# Nanobody variants against an archaeal SUI1 homolog

The target was the protein translation factor SUI1 homolog from a Thorarchaeota archaeon.

Target sequence: MCPNCGLPTDLCVCETIAQEEARITVSIERRKWGRLTTIVEGFDKSIDLGDLATKLKAKLACGGAAKHGHIELQGDHRGVIGEVLAKLGFPDEMVQIDWSFVSTGRG

Starting nanobody: EVQLVESGGGLVQPGRSLTLSCAASGFAVDFAVTTWYRQAPGKQRELVAFIRNKRTFYADSVKGRFTISRDNAKNSIYLQMNSLRPEDTALYYCAAILLALLSTRDFRPYWGQGTQVTVSS

The two are predicted to dock like this:
Amino acid sequence: MCPNCGLPTDLCVCETIAQEEARITVSIERRKWGRLTTIVEGFDKSIDLGDLATKLKAKLACGGAAKHGHIELQGDHRGVIGEVLAKLGFPDEMVQIDWSFVSTGRG
Amino acid sequence: EVQLVESGGGLVQPGRSLTLSCAASGFAVDFAVTTWYRQAPGKQRELVAFIRNKRTFYADSVKGRFTISRDNAKNSIYLQMNSLRPEDTALYYCAAILLALLSTRDFRPYWGQGTQVTVSS
Repeated sequence: MCPNCGLPTDLCVCETIAQEEARITVSIERRKWGRLTTIVEGFDKSIDLGDLATKLKAKLACGGAAKHGHIELQGDHRGVIGEVLAKLGFPDEMVQIDWSFVSTGRG
Repeated sequence: EVQLVESGGGLVQPGRSLTLSCAASGFAVDFAVTTWYRQAPGKQRELVAFIRNKRTFYADSVKGRFTISRDNAKNSIYLQMNSLRPEDTALYYCAAILLALLSTRDFRPYWGQGTQVTVSS
């Protein structure tokens, strides 16, 4: 049963409407030499990713860079990045963390 | 907890200057639209200036006299008010809207308590 409309899940259309919700996603990729990289993406276009990357690197004491539409941070920061993003003005409700262990690098 | 605390108001003579400050906590000012409003007794609140992504806007009544600025290190927004006039007398408010929320249904402004500016002879 859908908690929003009360219909069985297979008859519910709330998911179609929910496509309007913005989501910031955090995942990891395995890179060269077995190093893990945290990937943060889904930012609104008004966000200065260069400025955000600088602040995230400082707060997490790591390397990284802003890329095309996303931010890459050296290491696995999934355990703490939600709190850091919230303190920067990205509420917890907008951040979805992918706790899957293995990723096959980004192409 | 998002908080905005204004300061720097006071009584000044016409033609003088004041600087208002807005100290923000609970978000980085880099990632918000921050705005100064003012409300004089018996009047509606009016927009004075805002800053967004290094772009600025000023109401016609203050253009050329007021300057909004942002200090990211102090997480603060300022309003430099020059050549003050009696009609600038008002309670001045700082407000913020998080950039992350602009494309969502949950965008709403956060408000400070205001600081009084009185310009009189």

The site combined helical target residues, including Asp51, Lys55 and Leu88, with nonpolar loop residues such as Ile47, Phe90 and Pro91. The starting nanobody engaged it through its CDR1 and CDR3 loops. All structures and binding outcomes were computed, and none was measured experimentally.

Numbering is sequential along each chain and follows no antibody scheme. Each variant was compared with the working design, the best up to that point, and its edits were kept only where stated.

## 1. p.Gly26Pro

Gly26 in CDR1 grazed target Ala86 and Lys87. Applied to this binder, p.Gly26Pro yielded a looser predicted binder. The variant could not be placed reliably on the target. Proline restricts the backbone and may have excluded a loop shape open to glycine.

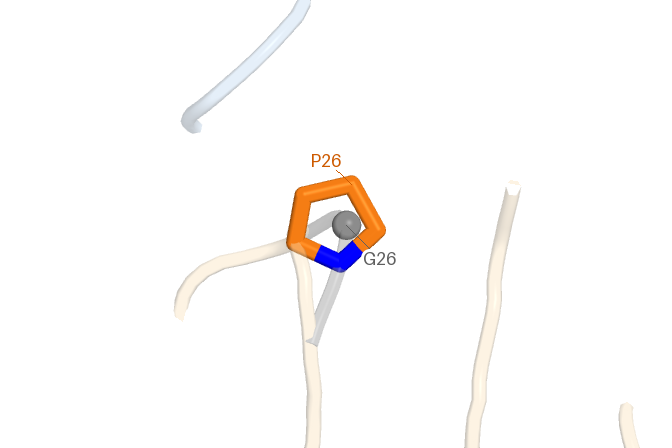
The p.Gly26Pro edit, old residue gray and new orange, with no target residue (blue in other close-ups) near enough to draw. Throughout, dashed lines are the polar contacts of just the one model drawn; the text goes by what most predictions agree on, which may be fewer bonds.

## 2. p.Leu98Gln

Leu98 in CDR3 rested against target Gly89. Relative to the working design, p.Leu98Gln was predicted to bind worse, and its position on the target was uncertain. Glycine leaves its backbone accessible, a surface that leucine may have covered better than polar glutamine.

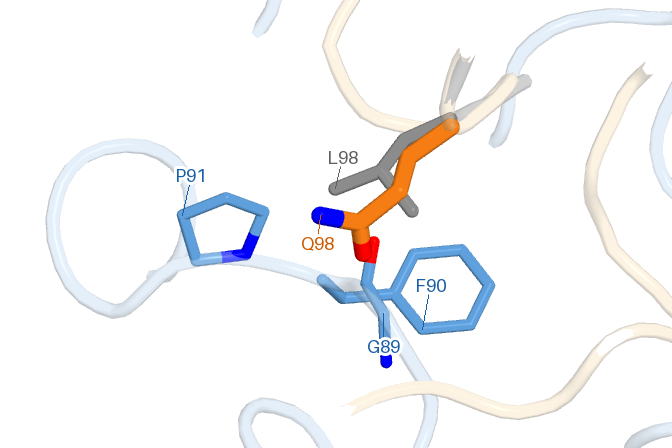
The p.Leu98Gln edit beside target Gly89, Phe90 and Pro91.

## 3. p.Phe31His

Phe31 in CDR1 sat among target Ile47, Asp51, Leu52, Lys55 and Phe90. Modelled binding of the p.Phe31His variant showed a loss relative to the working design. No dependable complex emerged, but histidine's smaller, more polar ring probably suited the nonpolar part of this patch poorly.

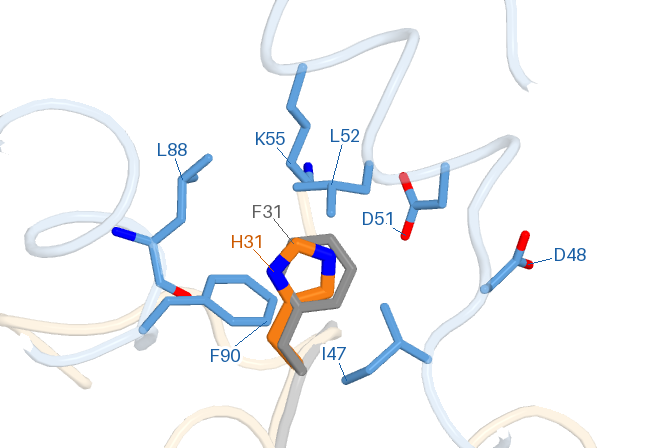
The p.Phe31His edit among target Ile47, Leu52, Lys55 and Phe90.

## 4. p.Phe31Pro

Proline replaced the same phenylalanine, which bridged target Ile47, Leu52 and Phe90. When p.Phe31Pro was applied, predicted binding went down. The new contacts were unresolved. Like histidine, proline lacks a large hydrophobic ring, a plausible cause of both losses.

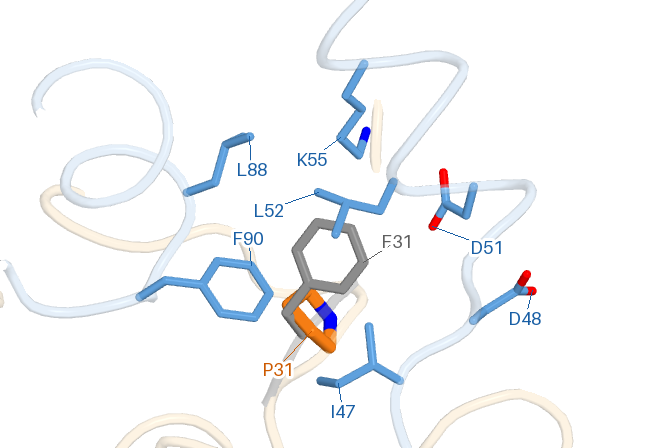
The p.Phe31Pro edit among target Ile47, Leu52, Lys55 and Phe90.

## 5. p.Phe27Ile

Phe27 in CDR1 made only marginal contact with target Lys87, Leu88 and Gly89. The p.Phe27Ile variant lost predicted affinity and had no well-defined binding mode. Such light contact did not explain the loss, although the ring might have supported the shape of CDR1.

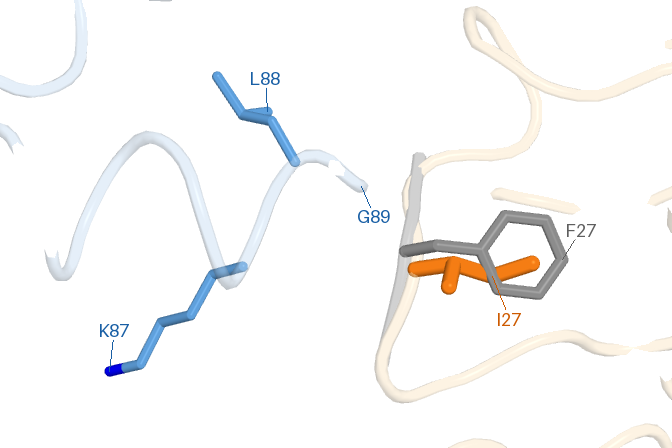
The p.Phe27Ile edit near target Lys87, Leu88 and Gly89.

## 6. p.Asp30Glu

Asp30 in CDR1 formed a salt bridge with target Lys55 while lying against the like-charged Asp51. The p.Asp30Glu edit was computed to be binding-neutral. Glu30 kept the bridge without the close approach to Asp51, and binder Phe107 gained contact with target Val13. Lost packing at position 30 may have offset any relief from repulsion.

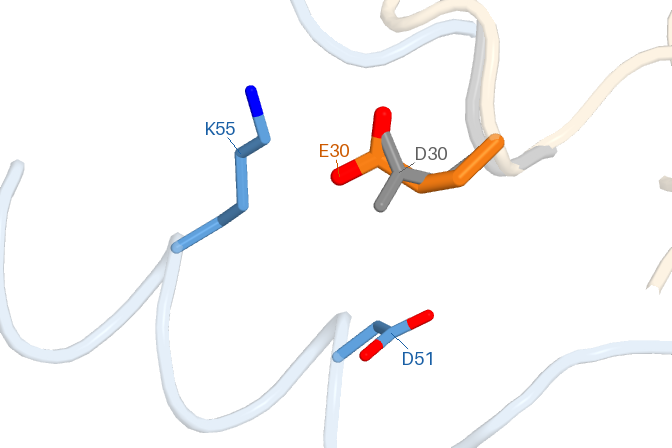
The p.Asp30Glu edit with target Asp51 and Lys55.

## 7. p.Ala28Ile and p.Arg105Tyr

Ala28 in CDR1 lay against target Leu88, their backbones hydrogen-bonded, while Arg105 in CDR3 had no stable target partner. Together, p.Ala28Ile and p.Arg105Tyr yielded a looser predicted binder of uncertain orientation. Isoleucine may have crowded the backbone pairing, but neither edit was tested alone.

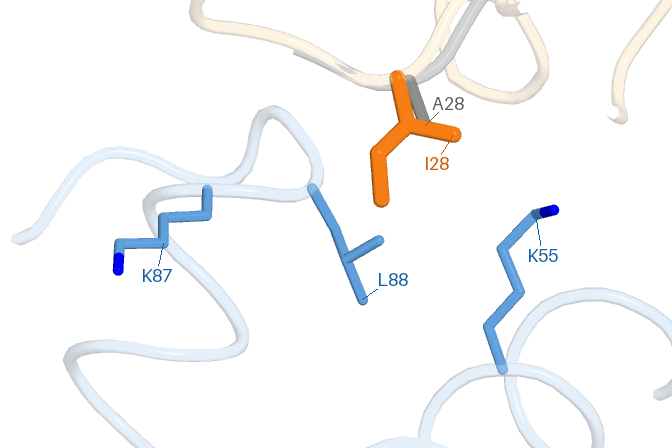
The p.Ala28Ile edit near target Lys55, Lys87 and Leu88.

## 8. p.Phe57Glu

Phe57 in CDR2 made no consistent contact with the target. Relative to the working design, p.Phe57Glu was expected to bind about the same. Glu57 also found no partner, which probably explained why the added charge mattered little.

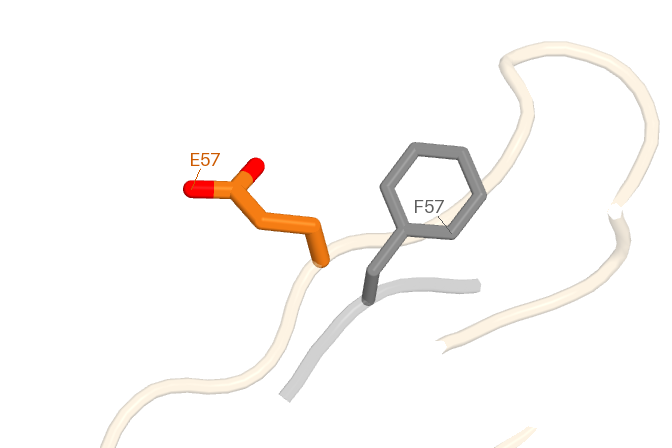
The p.Phe57Glu edit, with no target residue close enough to show.

## 9. p.Leu98Trp and p.Arg105Asn

Binder Leu98 covered target Gly89, whereas Arg105 was unengaged. For the variant carrying p.Leu98Trp and p.Arg105Asn, the computed result was a loss of binding. Its contacts could not be assigned. Tryptophan may have been too bulky here, though the second edit could also have contributed.

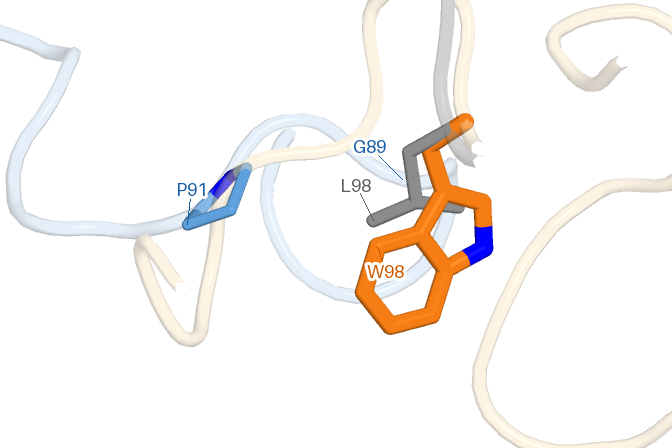
The p.Leu98Trp edit beside target Gly89 and Pro91.

## 10. p.Leu98Asn and p.Arg105Lys

The leucine over target Gly89 became a polar residue, and the unengaged position 105 kept its positive charge. With p.Leu98Asn and p.Arg105Lys applied, predicted binding fell, and no trustworthy arrangement was found. The earlier glutamine result suggested, without proving, that losing leucine was responsible.

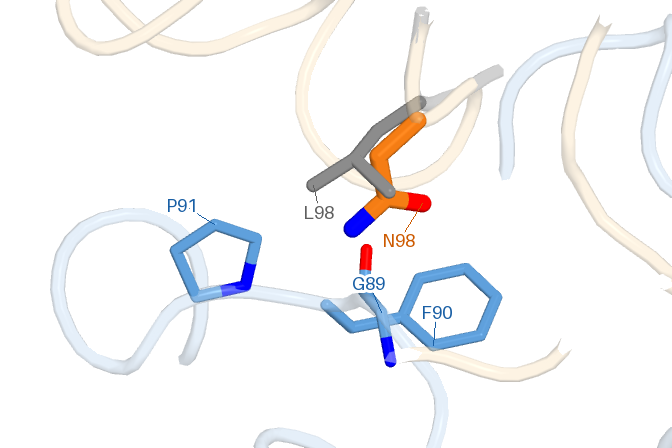
The p.Leu98Asn edit beside target Gly89, Phe90 and Pro91.

## 11. p.Leu98Ile and p.Leu102Ile

In CDR3, Leu98 met target Gly89, and Leu102 had no persistent target contact. The variant with p.Leu98Ile and p.Leu102Ile lost modelled affinity and could not be positioned with confidence. Both edits preserved hydrophobicity, so branching nearer the backbone probably mattered at one or both positions.

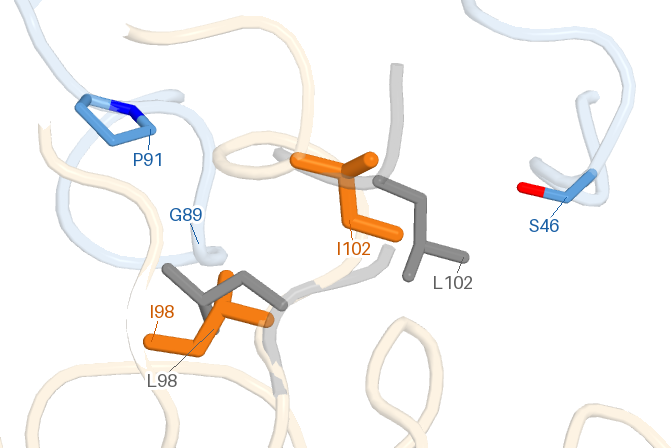
The p.Leu98Ile and p.Leu102Ile edits with target Ser46, Gly89 and Pro91.

## 12. p.Ala100Phe and p.Ser103Gly

In CDR3, Ala100 sat against target Phe90, and Ser103 skimmed target Ala22 and Asp44. The pairing of p.Ala100Phe and p.Ser103Gly was a predicted loss for binding, leaving the interface undefined. The ring may have lacked room, or glycine may have made the loop too flexible.

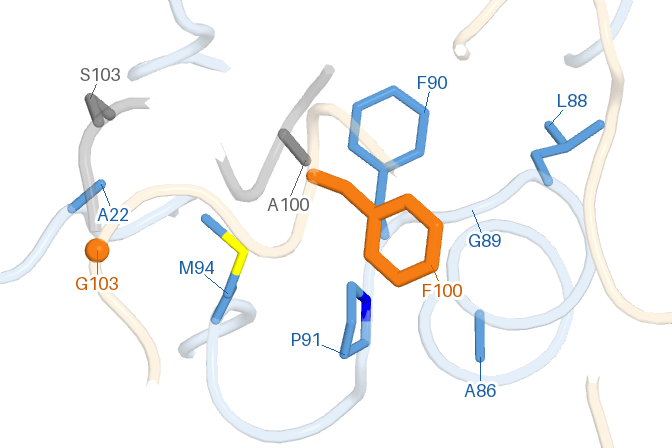
The p.Ala100Phe and p.Ser103Gly edits with target Ala22, Phe90, Pro91 and Met94.

## 13. p.Ser103Arg

Binder Ser103 only just reached target Ala22 and Asp44. The p.Ser103Arg edit yielded a tighter predicted binder and entered the working design. Arg103 formed a salt bridge with target Asp44, and its backbone hydrogen-bonded to that of target Gln19. A long, positive side chain plausibly engaged the acidic residue better than serine could.

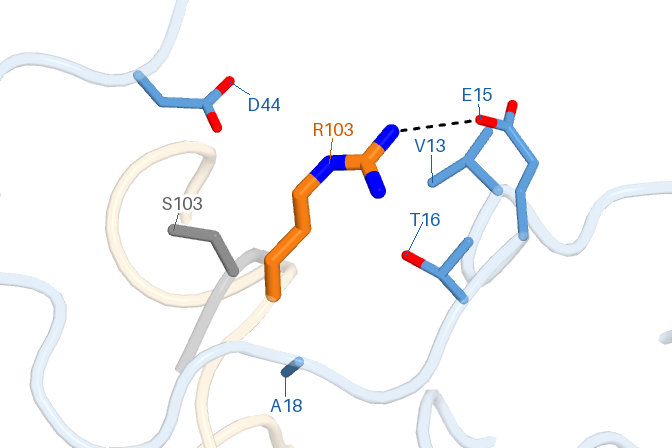
The p.Ser103Arg edit with target Val13, Glu15, Ala18 and Asp44.

## 14. p.Arg52Ile

Arg52 in CDR2 brushed target Val13 and Ser46. Relative to the working design, p.Arg52Ile was predicted to bind better, and it was kept. Ile52 settled against target Leu11, binder Arg55 gained a salt bridge with target Asp10, and binder Phe107 met target Cys14. A compact, nonpolar residue probably suited this hydrophobic stretch better than arginine.

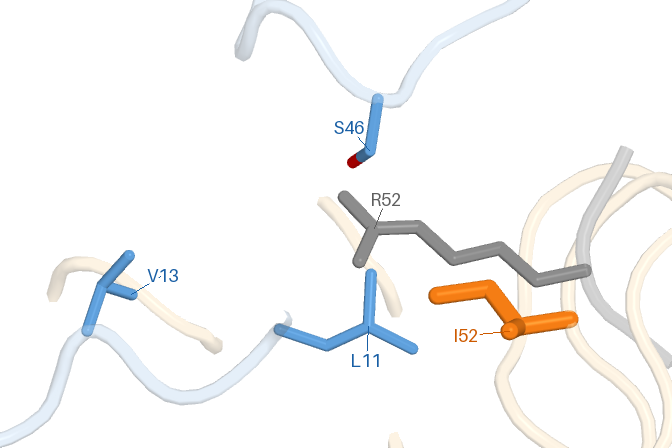
The p.Arg52Ile edit with target Leu11, Val13 and Ser46.

## 15. p.Phe57Asp

Binder Phe57 now lightly touched target Pro8. Computed binding of the p.Phe57Asp variant was about level with the working design. Asp57 had no lasting partner, and binder Phe107 lost contact with target Cys14. As with glutamate earlier, the result suggested a peripheral position.

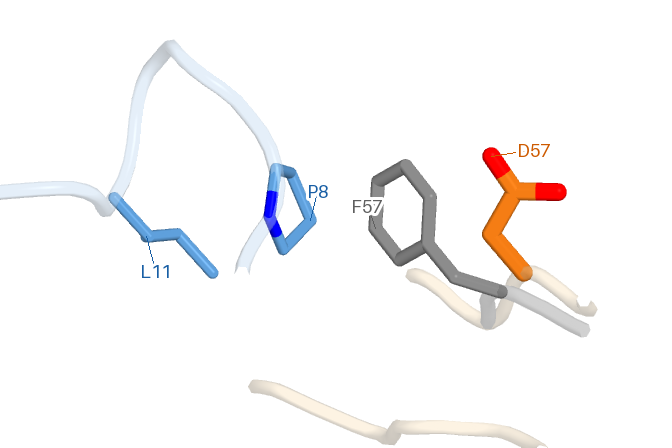
The p.Phe57Asp edit near target Pro8 and Leu11.

## 16. p.Thr104Ser and p.Phe107Ala

In the working design's CDR3, Thr104 grazed target Ala18, Glu20 and Ala22, while Phe107 leaned on target Cys5 and Cys14. When p.Thr104Ser and p.Phe107Ala were applied, predicted binding went up, and both were carried forward.

Ser104 made a backbone hydrogen bond to target Gln19, and Ala107 met target Val13. Binder Val33 reached target Leu11, and framework Tyr37 lay against target Cys5, hydrogen-bonding to its backbone. Smaller side chains may have allowed a closer approach, though their separate effects were unknown.

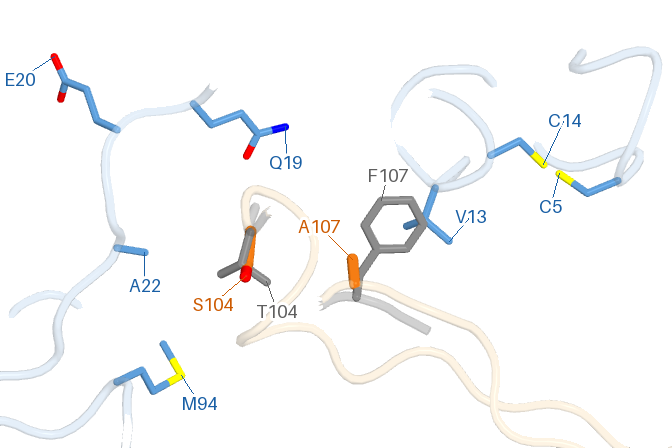
The p.Thr104Ser and p.Phe107Ala edits with target Cys5, Val13, Cys14 and Gln19.

## 17. p.Ile52Leu

Binder Ile52 rested on target Leu11. The p.Ile52Leu variant roughly kept the predicted affinity of the working design. Leu52 preserved that contact, target Met94 exchanged binder Ala100 for Leu101, and binder Asn53 lost a hydrogen bond to the backbone of target Ser46. Either aliphatic side chain apparently sufficed against Leu11.

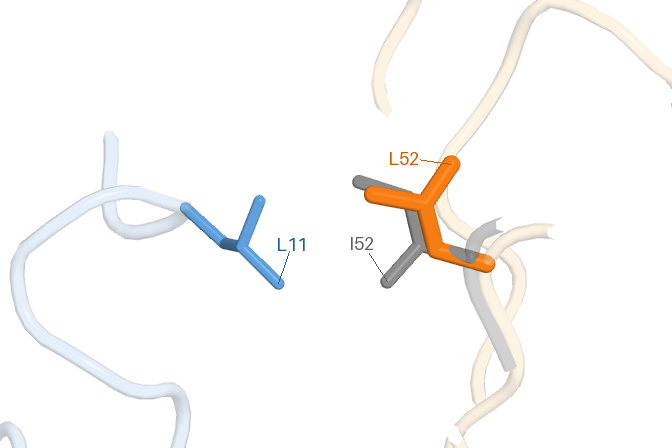
The p.Ile52Leu edit beside target Leu11.

## 18. p.Phe27Leu

Binder Phe27 still skirted target Lys87, Leu88 and Gly89. The p.Phe27Leu edit was a loss for modelled binding. Leu27 made the same faint contacts, while binder Ser104 lost its hydrogen bond to target Gln19. Local contacts again offered no explanation, consistent with an indirect, structural role for the ring.

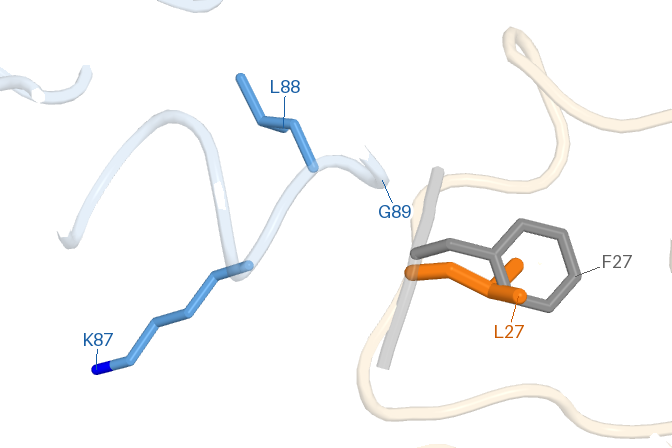
The p.Phe27Leu edit near target Lys87, Leu88 and Gly89.

## The resulting design and the target's preferences

The best design carried p.Arg52Ile, p.Ser103Arg, p.Thr104Ser and p.Phe107Ala. It was predicted to bind far better than the start, with a confidently modelled interface.

Final sequence: EVQLVESGGGLVQPGRSLTLSCAASGFAVDFAVTTWYRQAPGKQRELVAFIINKRTFYADSVKGRFTISRDNAKNSIYLQMNSLRPEDTALYYCAAILLALLRSRDARPYWGQGTQVTVSS

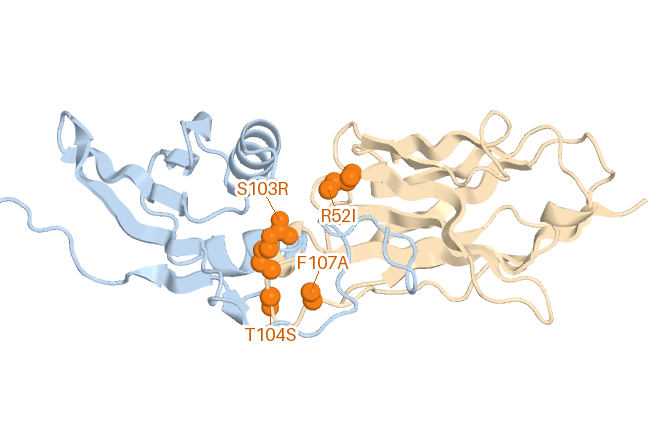
The final complex, with the target pale blue, the binder pale orange and side chains differing from the start as orange spheres.

Around target Ile47, Lys55 and Leu88 to Pro91, the predictions favored keeping the binder's existing fit: a large hydrophobic ring at 31, leucine at 98 and phenylalanine at 27. Either acidic residue at 30 paired with target Lys55. Alanine appeared preferable at 28 and 100, although that evidence came from paired edits.

Toward the target's N-terminal segment, they favored isoleucine or leucine at binder position 52 against target Leu11, and small residues at 104 and 107 in combination. Arginine was favored at 103, though its partner varied: it first bridged to target Asp44, but in the final design it hydrogen-bonded to the backbone of target Asp10. Position 57 tolerated acidic replacements.

The predictions argued against proline at 26, aliphatic replacements at 27, histidine or proline at 31, arginine at 52 and a polar residue at 98.